Interviewer: What surface does this minibinder cover on its target, the ribosomal protein S18 acetylase RimI from Marinococcus?

The target sequence is MAVIIRPMKYKDLDRIREVARECWYDAYEGIIPLPAQEMYLSQAYNDEMLMRRISKHTSKVAEVDGEVIGFSDLGPIDDKRTCKMSALYLLPGHQSRGIGKQLFDETLMEEPNAKKIRVYIEEKNTRGQKFYEAQGFEKKEKLQGEFGGYQIPMLIMEKEM

The starting binder is MSAKLPILFVFRSEKGDYIFAGPQITFRLRPDGSVEILESDSYELTEEEREEIRRIVEEYRRR

Backbone model:
């Protein structure tokens, strides 16, 4: 199994949308109705938004045997030297073989001046929380979120660099 | 060229802050009305983007 982490490119956009949709469906089935999921996906992953990520963010893809199976997105550094990692997605079936850590590490290497990395994660996503804790993140703030009328308890987690 | 800033999530913190999160920008609204930009596609916001944030805050407060 050959794993390659590389910058996201314009040729990847259709595949990125497929990966995002599949990860969302897997994570939110039975929690967020599909129409609400599609509304989020269409606003967050349309061509304009993805092209902004390529130009303004640190966005990478993970390829396994030539197929994109995951991606990351690290927003630009702010005036407090904080970056938000707004996406770290891997298709189901690829999530426990170290690819997530490799994608995370290689994405962060592109912003060596960051002092803090921030993520937003669901309280119910205990596997994701454990992943981030293993990377040195700590829980910082509890949030009560609402999406499409549904209550989603969330956490802010942050890593000091 | 639109200054539309979609907001996809609204979070309430235990401290009474609100966080408005969208694909282009995320900002915190404190109880005193102050706004802090948490994440943005741009380091510097345009005047149009600042006005849209004010409109979002005003609309939210009327609710």
């Amino acid at each position: 199994m050959a794993v390659i982490i590389r910058p996201m490119k314009y040729k990847d956009l259709d595949r990125i949308r497929e990966v995002a949709r599949e990860c969302w469906y897997d994570a939110y089935e039975g929690i967020i109705p599909l129409p609400a999921q599609e509304m989020y996906l269409s606003q967050a992953y349309n061509d304009e938004m993805l092209m902004r990520r390529i130009s303004k963010h640190t966005s990478k893809v993970a390829e396994v045997d030539g197929e994109v199976i995951g991606f990351s997105d690290l927003g630009p550094i702010d005036d407090k030297r904080t970056c938000k990692m707004s996406a770290l997605y891997l298709l189901p079936g690829h999530q426990s073989r170290g690819i997530g850590k490799q994608l995370f590490d290689e994405t962060l290497m592109e912003e060596p001046n960051a002092k803090k990395i921030r993520v937003y994660i669901e309280e119910k996503n205990t596997r994701g929380q454990k992943f981030y804790e293993a990377q040195g993140f700590e829980k910082k703030e509890k949030l009560q979120g609402e999406f499409g009328g549904y209550q989603i308890p969330m956490l802010i987690m942050e890593k000091e660099m | 060229m639109s200054a539309k800033l979609p907001i996809l999530f609204v979070f309430r913190s235990e401290k009474g802050d609100y966080i408005f999160a969208g694909p282009q920008i995320t900002f915190r609204l404190r109880p005193d009305g102050s706004v802090e930009i948490l994440e943005s596609d741009s380091y510097e916001l345009t005047e149009e983007e600042r006005e849209e944030i004010r409109r979002i805050v005003e609309e939210y407060r009327r609710r």

Designer: It spans strands, helices and loops. The binder's first strand pairs with the target's backbone at Q144 and E146, while its loops reach M49, R52 and H57. All structures and outcomes here are computed, not measured, and may be mistaken.

Interviewer: What does F9->I do in that first strand?

Designer: Predicted binding is stronger, so it joins the running best. F9 rests against the target's Y40 and F147, while isoleucine touches only F147. Branched side chains suit strands, which may outweigh the lost contact.

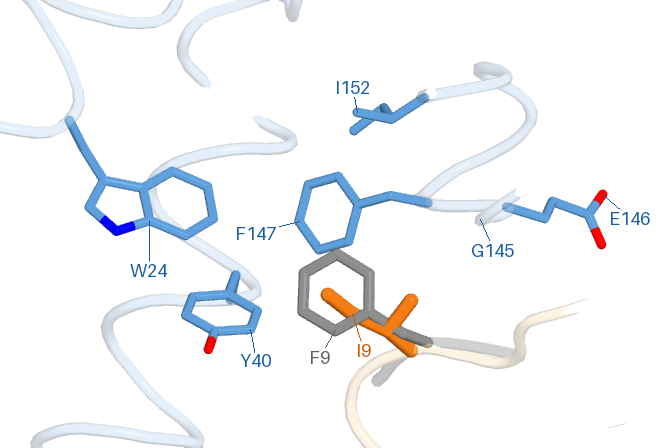
F9->I near the target's Y40 and F147, with the old side chain gray, the new one orange and target residues blue. The close-ups each come from a single predicted structure, whose polar contacts are dashed; the text counts only contacts that most of the models share.

Interviewer: And K15->H, T26->I and L38->W together?

Designer: They are predicted to be very harmful. The original residues only graze the target: K15 at E141, T26 at K84 and Y120, L38 at D78, R118 and Y120. The variant has no reliable placement, and no single mutation can be blamed.

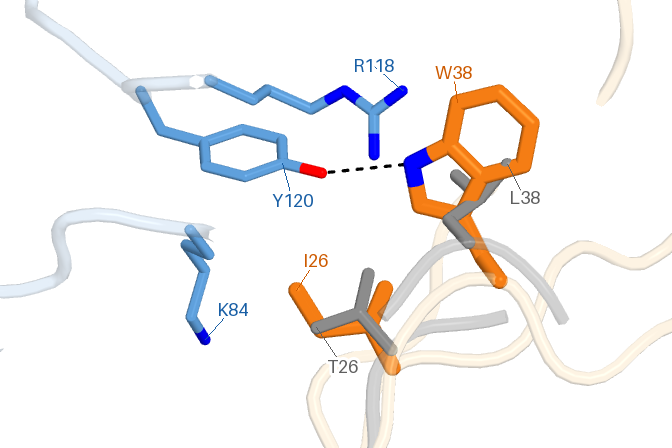
L38->W and T26->I near the target's K84, R118 and Y120.

Interviewer: What about E39->F, in the fourth strand?

Designer: It is predicted to be harmless but no gain, so it is set aside. Glutamate forms a salt bridge with the target's R118 and a hydrogen bond with Y120. Phenylalanine gives those up and lies against H57 and K84, apparently an even trade.

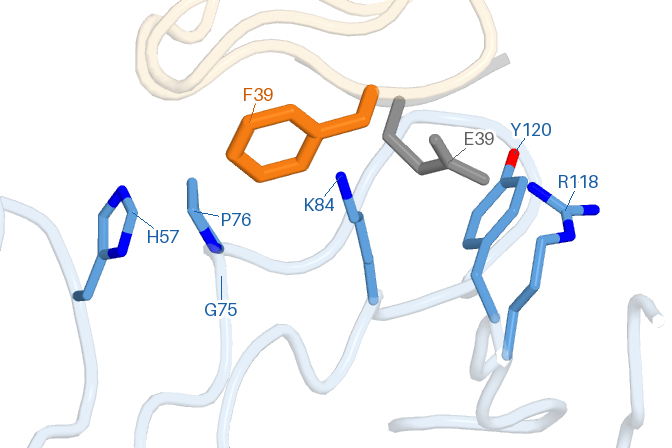
E39->F among the target's H57, K84, R118 and Y120.

Interviewer: Suppose E39->F comes with F11->M.

Designer: The modelled interaction gets stronger, and both are kept. F39 now touches just the target's K84, while M11 keeps the old ring's partners, Y120, L143, G145 and M154. Since E39->F alone is neutral, methionine probably supplies the gain, alone or in combination, perhaps by flexing to fit this largely nonpolar patch.

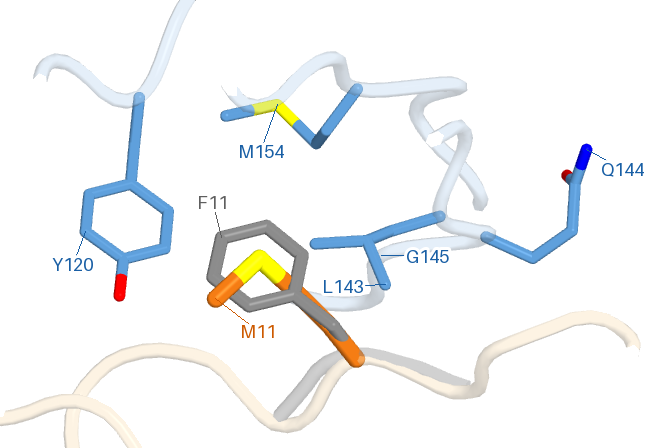
F11->M beside the target's Y120, L143, G145 and M154.

Interviewer: How does the loop mutation D41->L fare?

Designer: Predicted binding is much weaker. Aspartate makes a salt bridge with the target's R52 and touches K56, H57 and P76. Leucine still meets R52 and H57, but cannot pair with a charge, a likely drawback on this basic patch. The binder's Q24 also loses R52, and its L8 loses A44.

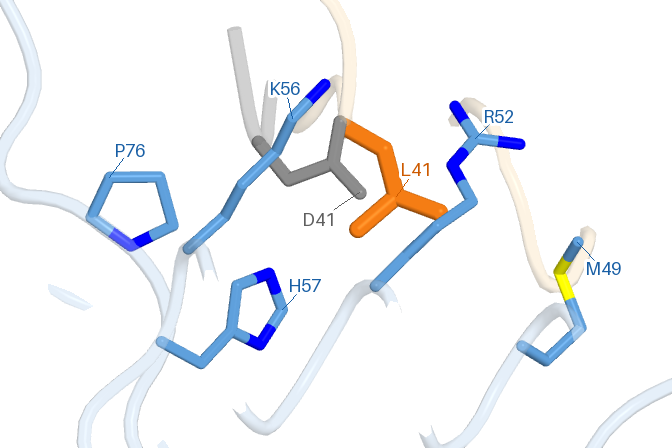
D41->L near the target's R52, K56, H57 and P76.

Interviewer: What happens with E36->Y and E49->W?

Designer: The pair is expected to reduce affinity sharply. The binder's E36 has a salt bridge with the target's K80, and E49, in the helix, brushes R52. Removing two acids near basic residues may be the trouble, but the variant's position is too uncertain to tell.

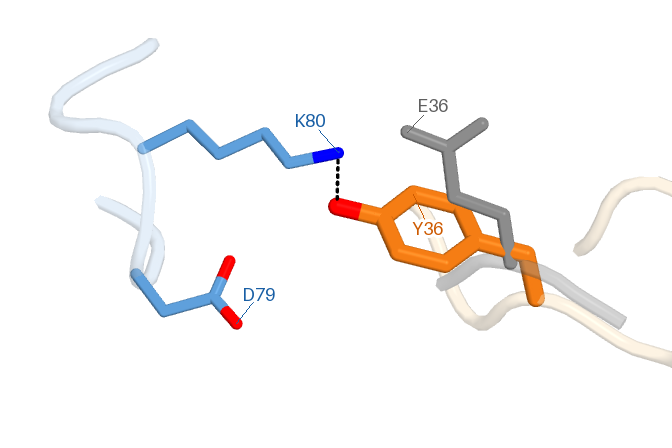
E36->Y beside the target's D79 and K80.

Interviewer: And M11->R combined with D41->L?

Designer: That is predicted to be very harmful, with no dependable bound arrangement. Arginine brings charge to the patch around the target's L143 and M154, but D41->L, which removes the R52 salt bridge, is already damaging alone, so arginine's share is unknown.

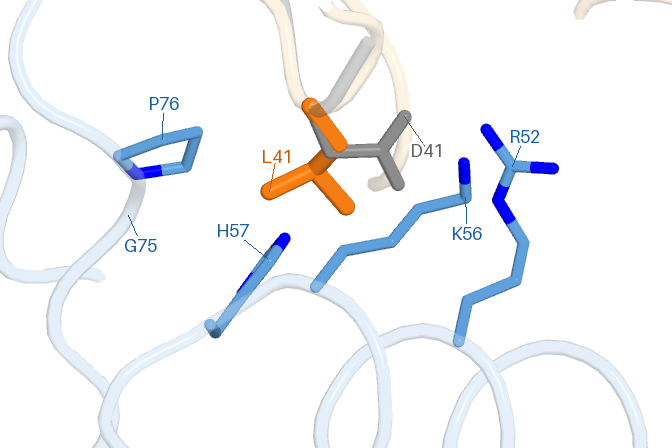
D41->L laid onto the earlier design's pose, near the target's R52, K56 and H57.

Interviewer: What does D41->Y do?

Designer: The modelled interaction gets far weaker. Tyrosine lies against the target's R52, R53 and H57 and hydrogen bonds to R53, but the salt bridge is gone. As with leucine, the binder's L8 and Q24 lose contacts, suggesting that a larger, uncharged residue fits poorly here.

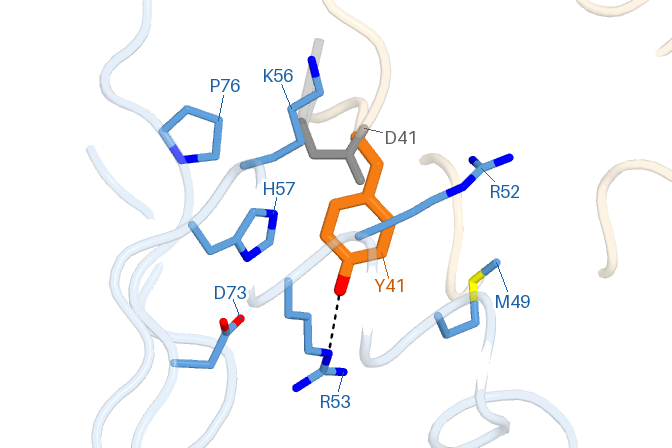
D41->Y among the target's R52, R53 and H57.

Interviewer: How about S13->A, D41->E and E49->Q?

Designer: Predicted binding is weaker. E41 keeps the salt bridge with the target's R52 and hydrogen bonds to H57, though it leaves P76. A13, like serine, skims E141 through L143, and Q49 loses a faint contact with R52. The longer acid at 41 or the lost charge at 49 could matter, but their effects cannot be separated.

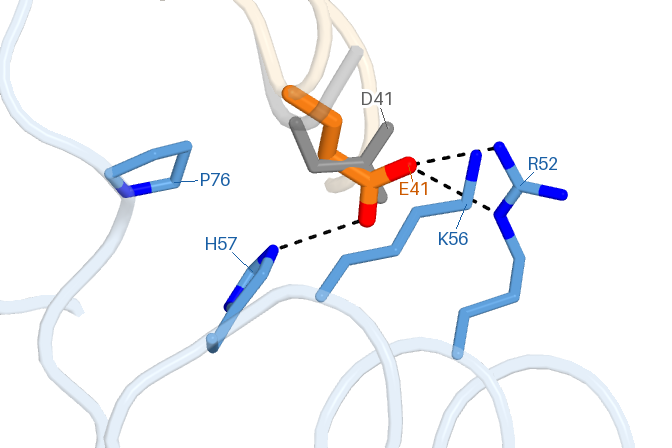
D41->E near the target's R52, H57 and P76.

Interviewer: What comes of Q24->R, in a loop?

Designer: It is expected to enhance affinity, and it is carried forward. Both side chains lie against the target's M49 and R52, and the binder's P23 gains a contact with A44. Arginine also puts a positive charge near R52, normally unfavorable, so the contacts don't fully explain the gain.

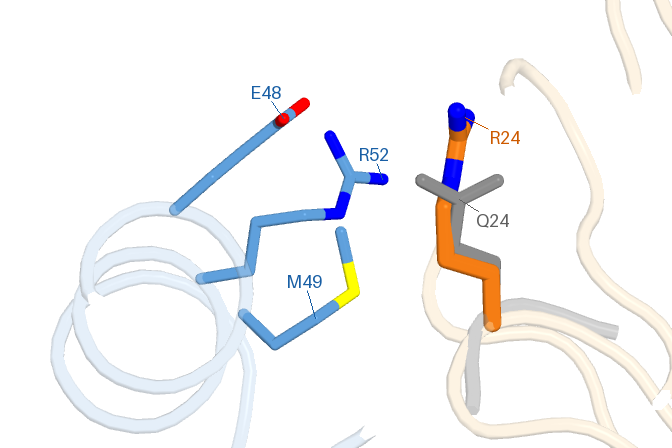
Q24->R beside the target's E48, M49 and R52.

Interviewer: And I19->P, in the second strand?

Designer: This one is predicted to be very harmful. Isoleucine leans on the target's L143, whereas the proline variant has no trustworthy docked position. Proline lacks a backbone amide hydrogen and restricts the chain, so it may disrupt the binder's sheet.

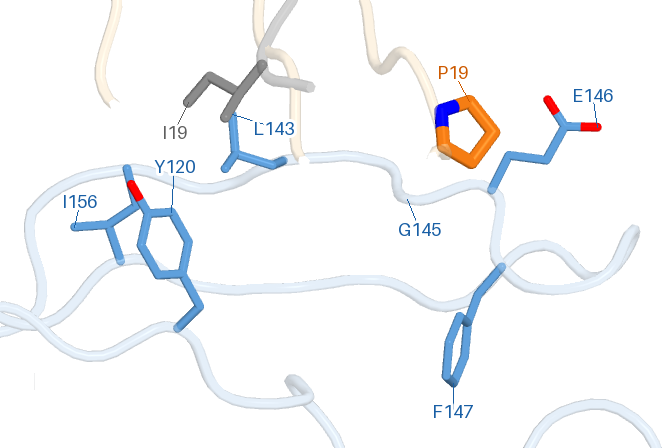
I19->P laid onto the earlier design's pose, near the target's Y120 and L143.

Interviewer: What do A21->L, S40->N and V57->A do?

Designer: Together they are predicted to be helpful, and all three enter the running best. L21 reaches the target's Y120, where alanine has no steady contact. Binder position 40 still just grazes P76, and 57 stays off the interface. The binder's G22 gains a backbone hydrogen bond to K84, and F39 adds G75 and P76, although P23 loses A44 and D41 loses K56. Leucine against an aromatic ring is a plausible contributor, but it is not tested separately.

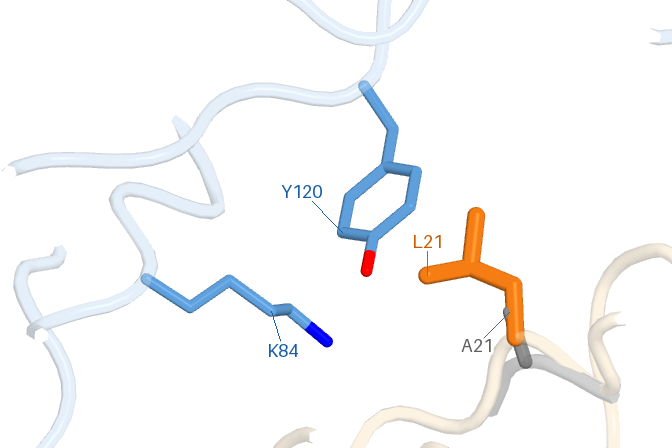
A21->L near the target's K84 and Y120.

Interviewer: What about P23->R with R28->K?

Designer: The modelled interaction gets much weaker. Proline rests on the target's M49; arginine instead hydrogen bonds to Y40 and the S86 backbone, close to the positive R53. K28 loses the salt bridge with E141, and the binder's R24 leaves M49. Repulsion, a looser loop or the lost bridge could each contribute.

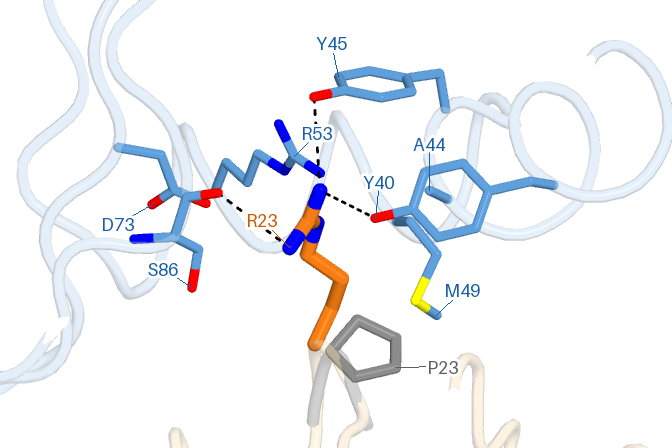
P23->R among the target's Y40, M49, R53 and S86.

Interviewer: And L8->K, T26->D and D41->E?

Designer: They are expected to reduce affinity greatly. L8 covers the target's Y40, Q43 and A44, but lysine retains only Q43. D26 turns a hydrogen bond with K84 into a salt bridge, and E41 keeps its bridge to R52. The binder's I9 loses G145 and M154, and M11 loses Y120. The added polar contacts seem not to repay the lost packing, though no mutation is isolated.

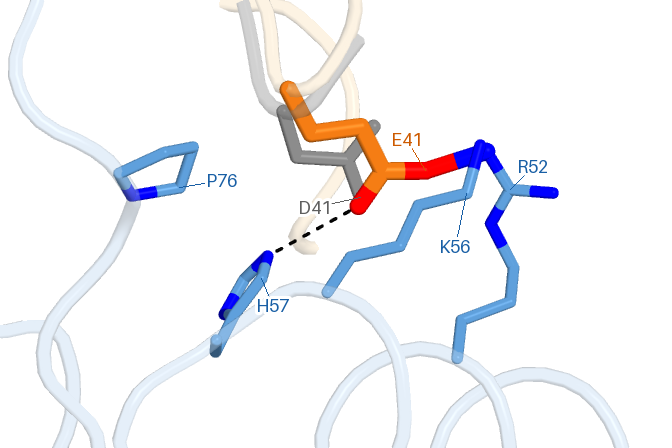
D41->E beside the target's R52, K56, H57 and P76.

Interviewer: What does L38->V do in the fourth strand?

Designer: Predicted binding is far weaker. Leucine only brushes the target's D78, R118 and Y120, and valine still brushes the last two, which explains little. Farther away, the binder's L8 loses A44 and I9 loses G145 and M154, while S13 and Y18 gain hydrogen bonds to E141. The whole sheet may sit differently.

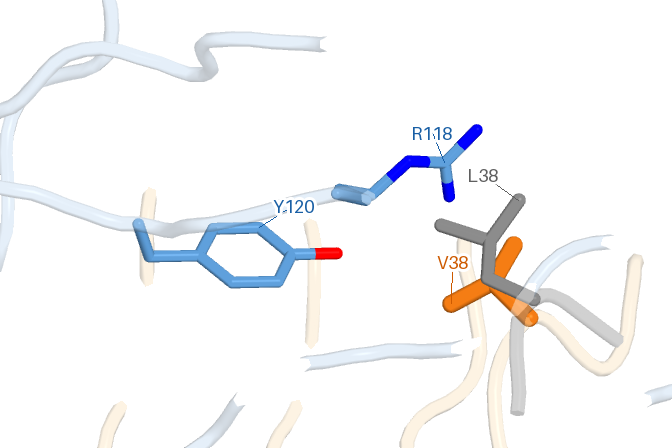
L38->V near the target's R118 and Y120.

Interviewer: How do S13->W, I19->N and D41->Q fare?

Designer: The combination is predicted to be very harmful, and the binder cannot be placed with confidence. It adds bulk where serine skims the target's E141 through L143, makes the partner of L143 polar, and removes the charge facing R52. Any of these could be responsible.

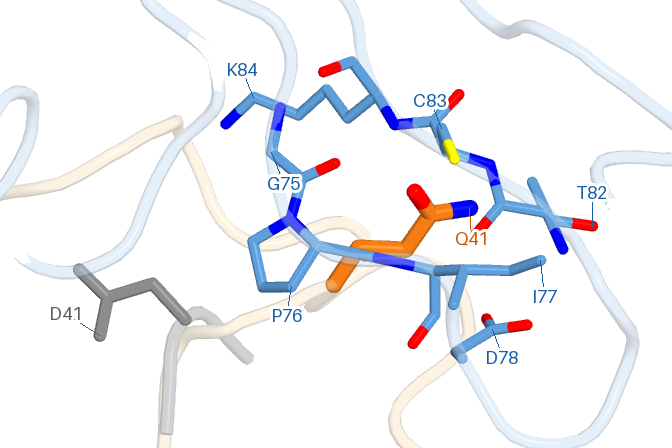
D41->Q laid onto the earlier design's pose, near the target's G75, P76 and K84.

Interviewer: And L21->Y?

Designer: The modelled interaction is about unchanged, so leucine stays. Tyrosine keeps the contact with the target's Y120 and adds K84, but the binder's L8 loses A44 and I9 loses M154, which may cancel the benefit.

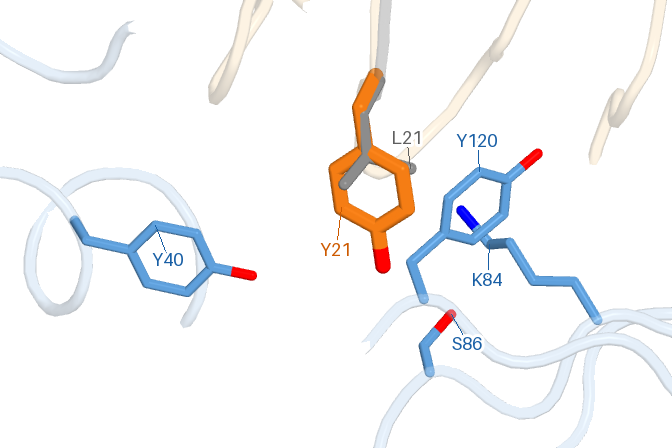
L21->Y beside the target's K84 and Y120.

Interviewer: Which design is best overall?

Designer: The one carrying F9->I, F11->M, A21->L, Q24->R, E39->F, S40->N and V57->A. Its predicted binding is much stronger than the starting binder's, and its interface is modelled with confidence.

Its sequence is MSAKLPILIVMRSEKGDYIFLGPRITFRLRPDGSVEILFNDSYELTEEEREEIRRIAEEYRRR

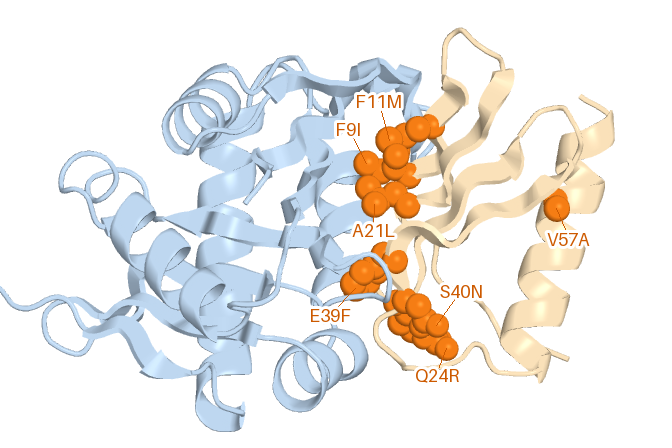
The final complex, with the target pale blue, the binder pale orange and side chains that differ from the start as orange spheres.

Interviewer: So what does this target want from a binder?

Designer: The predictions favor a strand that pairs through binder V10 and R12 with the target's E146 and Q144, surrounded by nonpolar side chains. Binder L8 and I9 cover the region around Y40 and F147, M11 and I19 meet L143, and leucine or tyrosine at 21 meets Y120.

On the basic patch, they favor aspartate at binder position 41, paired with the target's R52; every variant replacing it does worse, though some carry other mutations. Arginine is preferred to glutamine at 24, and 39 accepts glutamate or phenylalanine. The binder's R28 and E36 form salt bridges with E141 and K80 that look worth keeping, although neither is tested alone.

The predictions argue against proline at 19, valine at 38 and bulky uncharged residues at 41 and, less directly, against trading the first strand's nonpolar packing for extra polar contacts.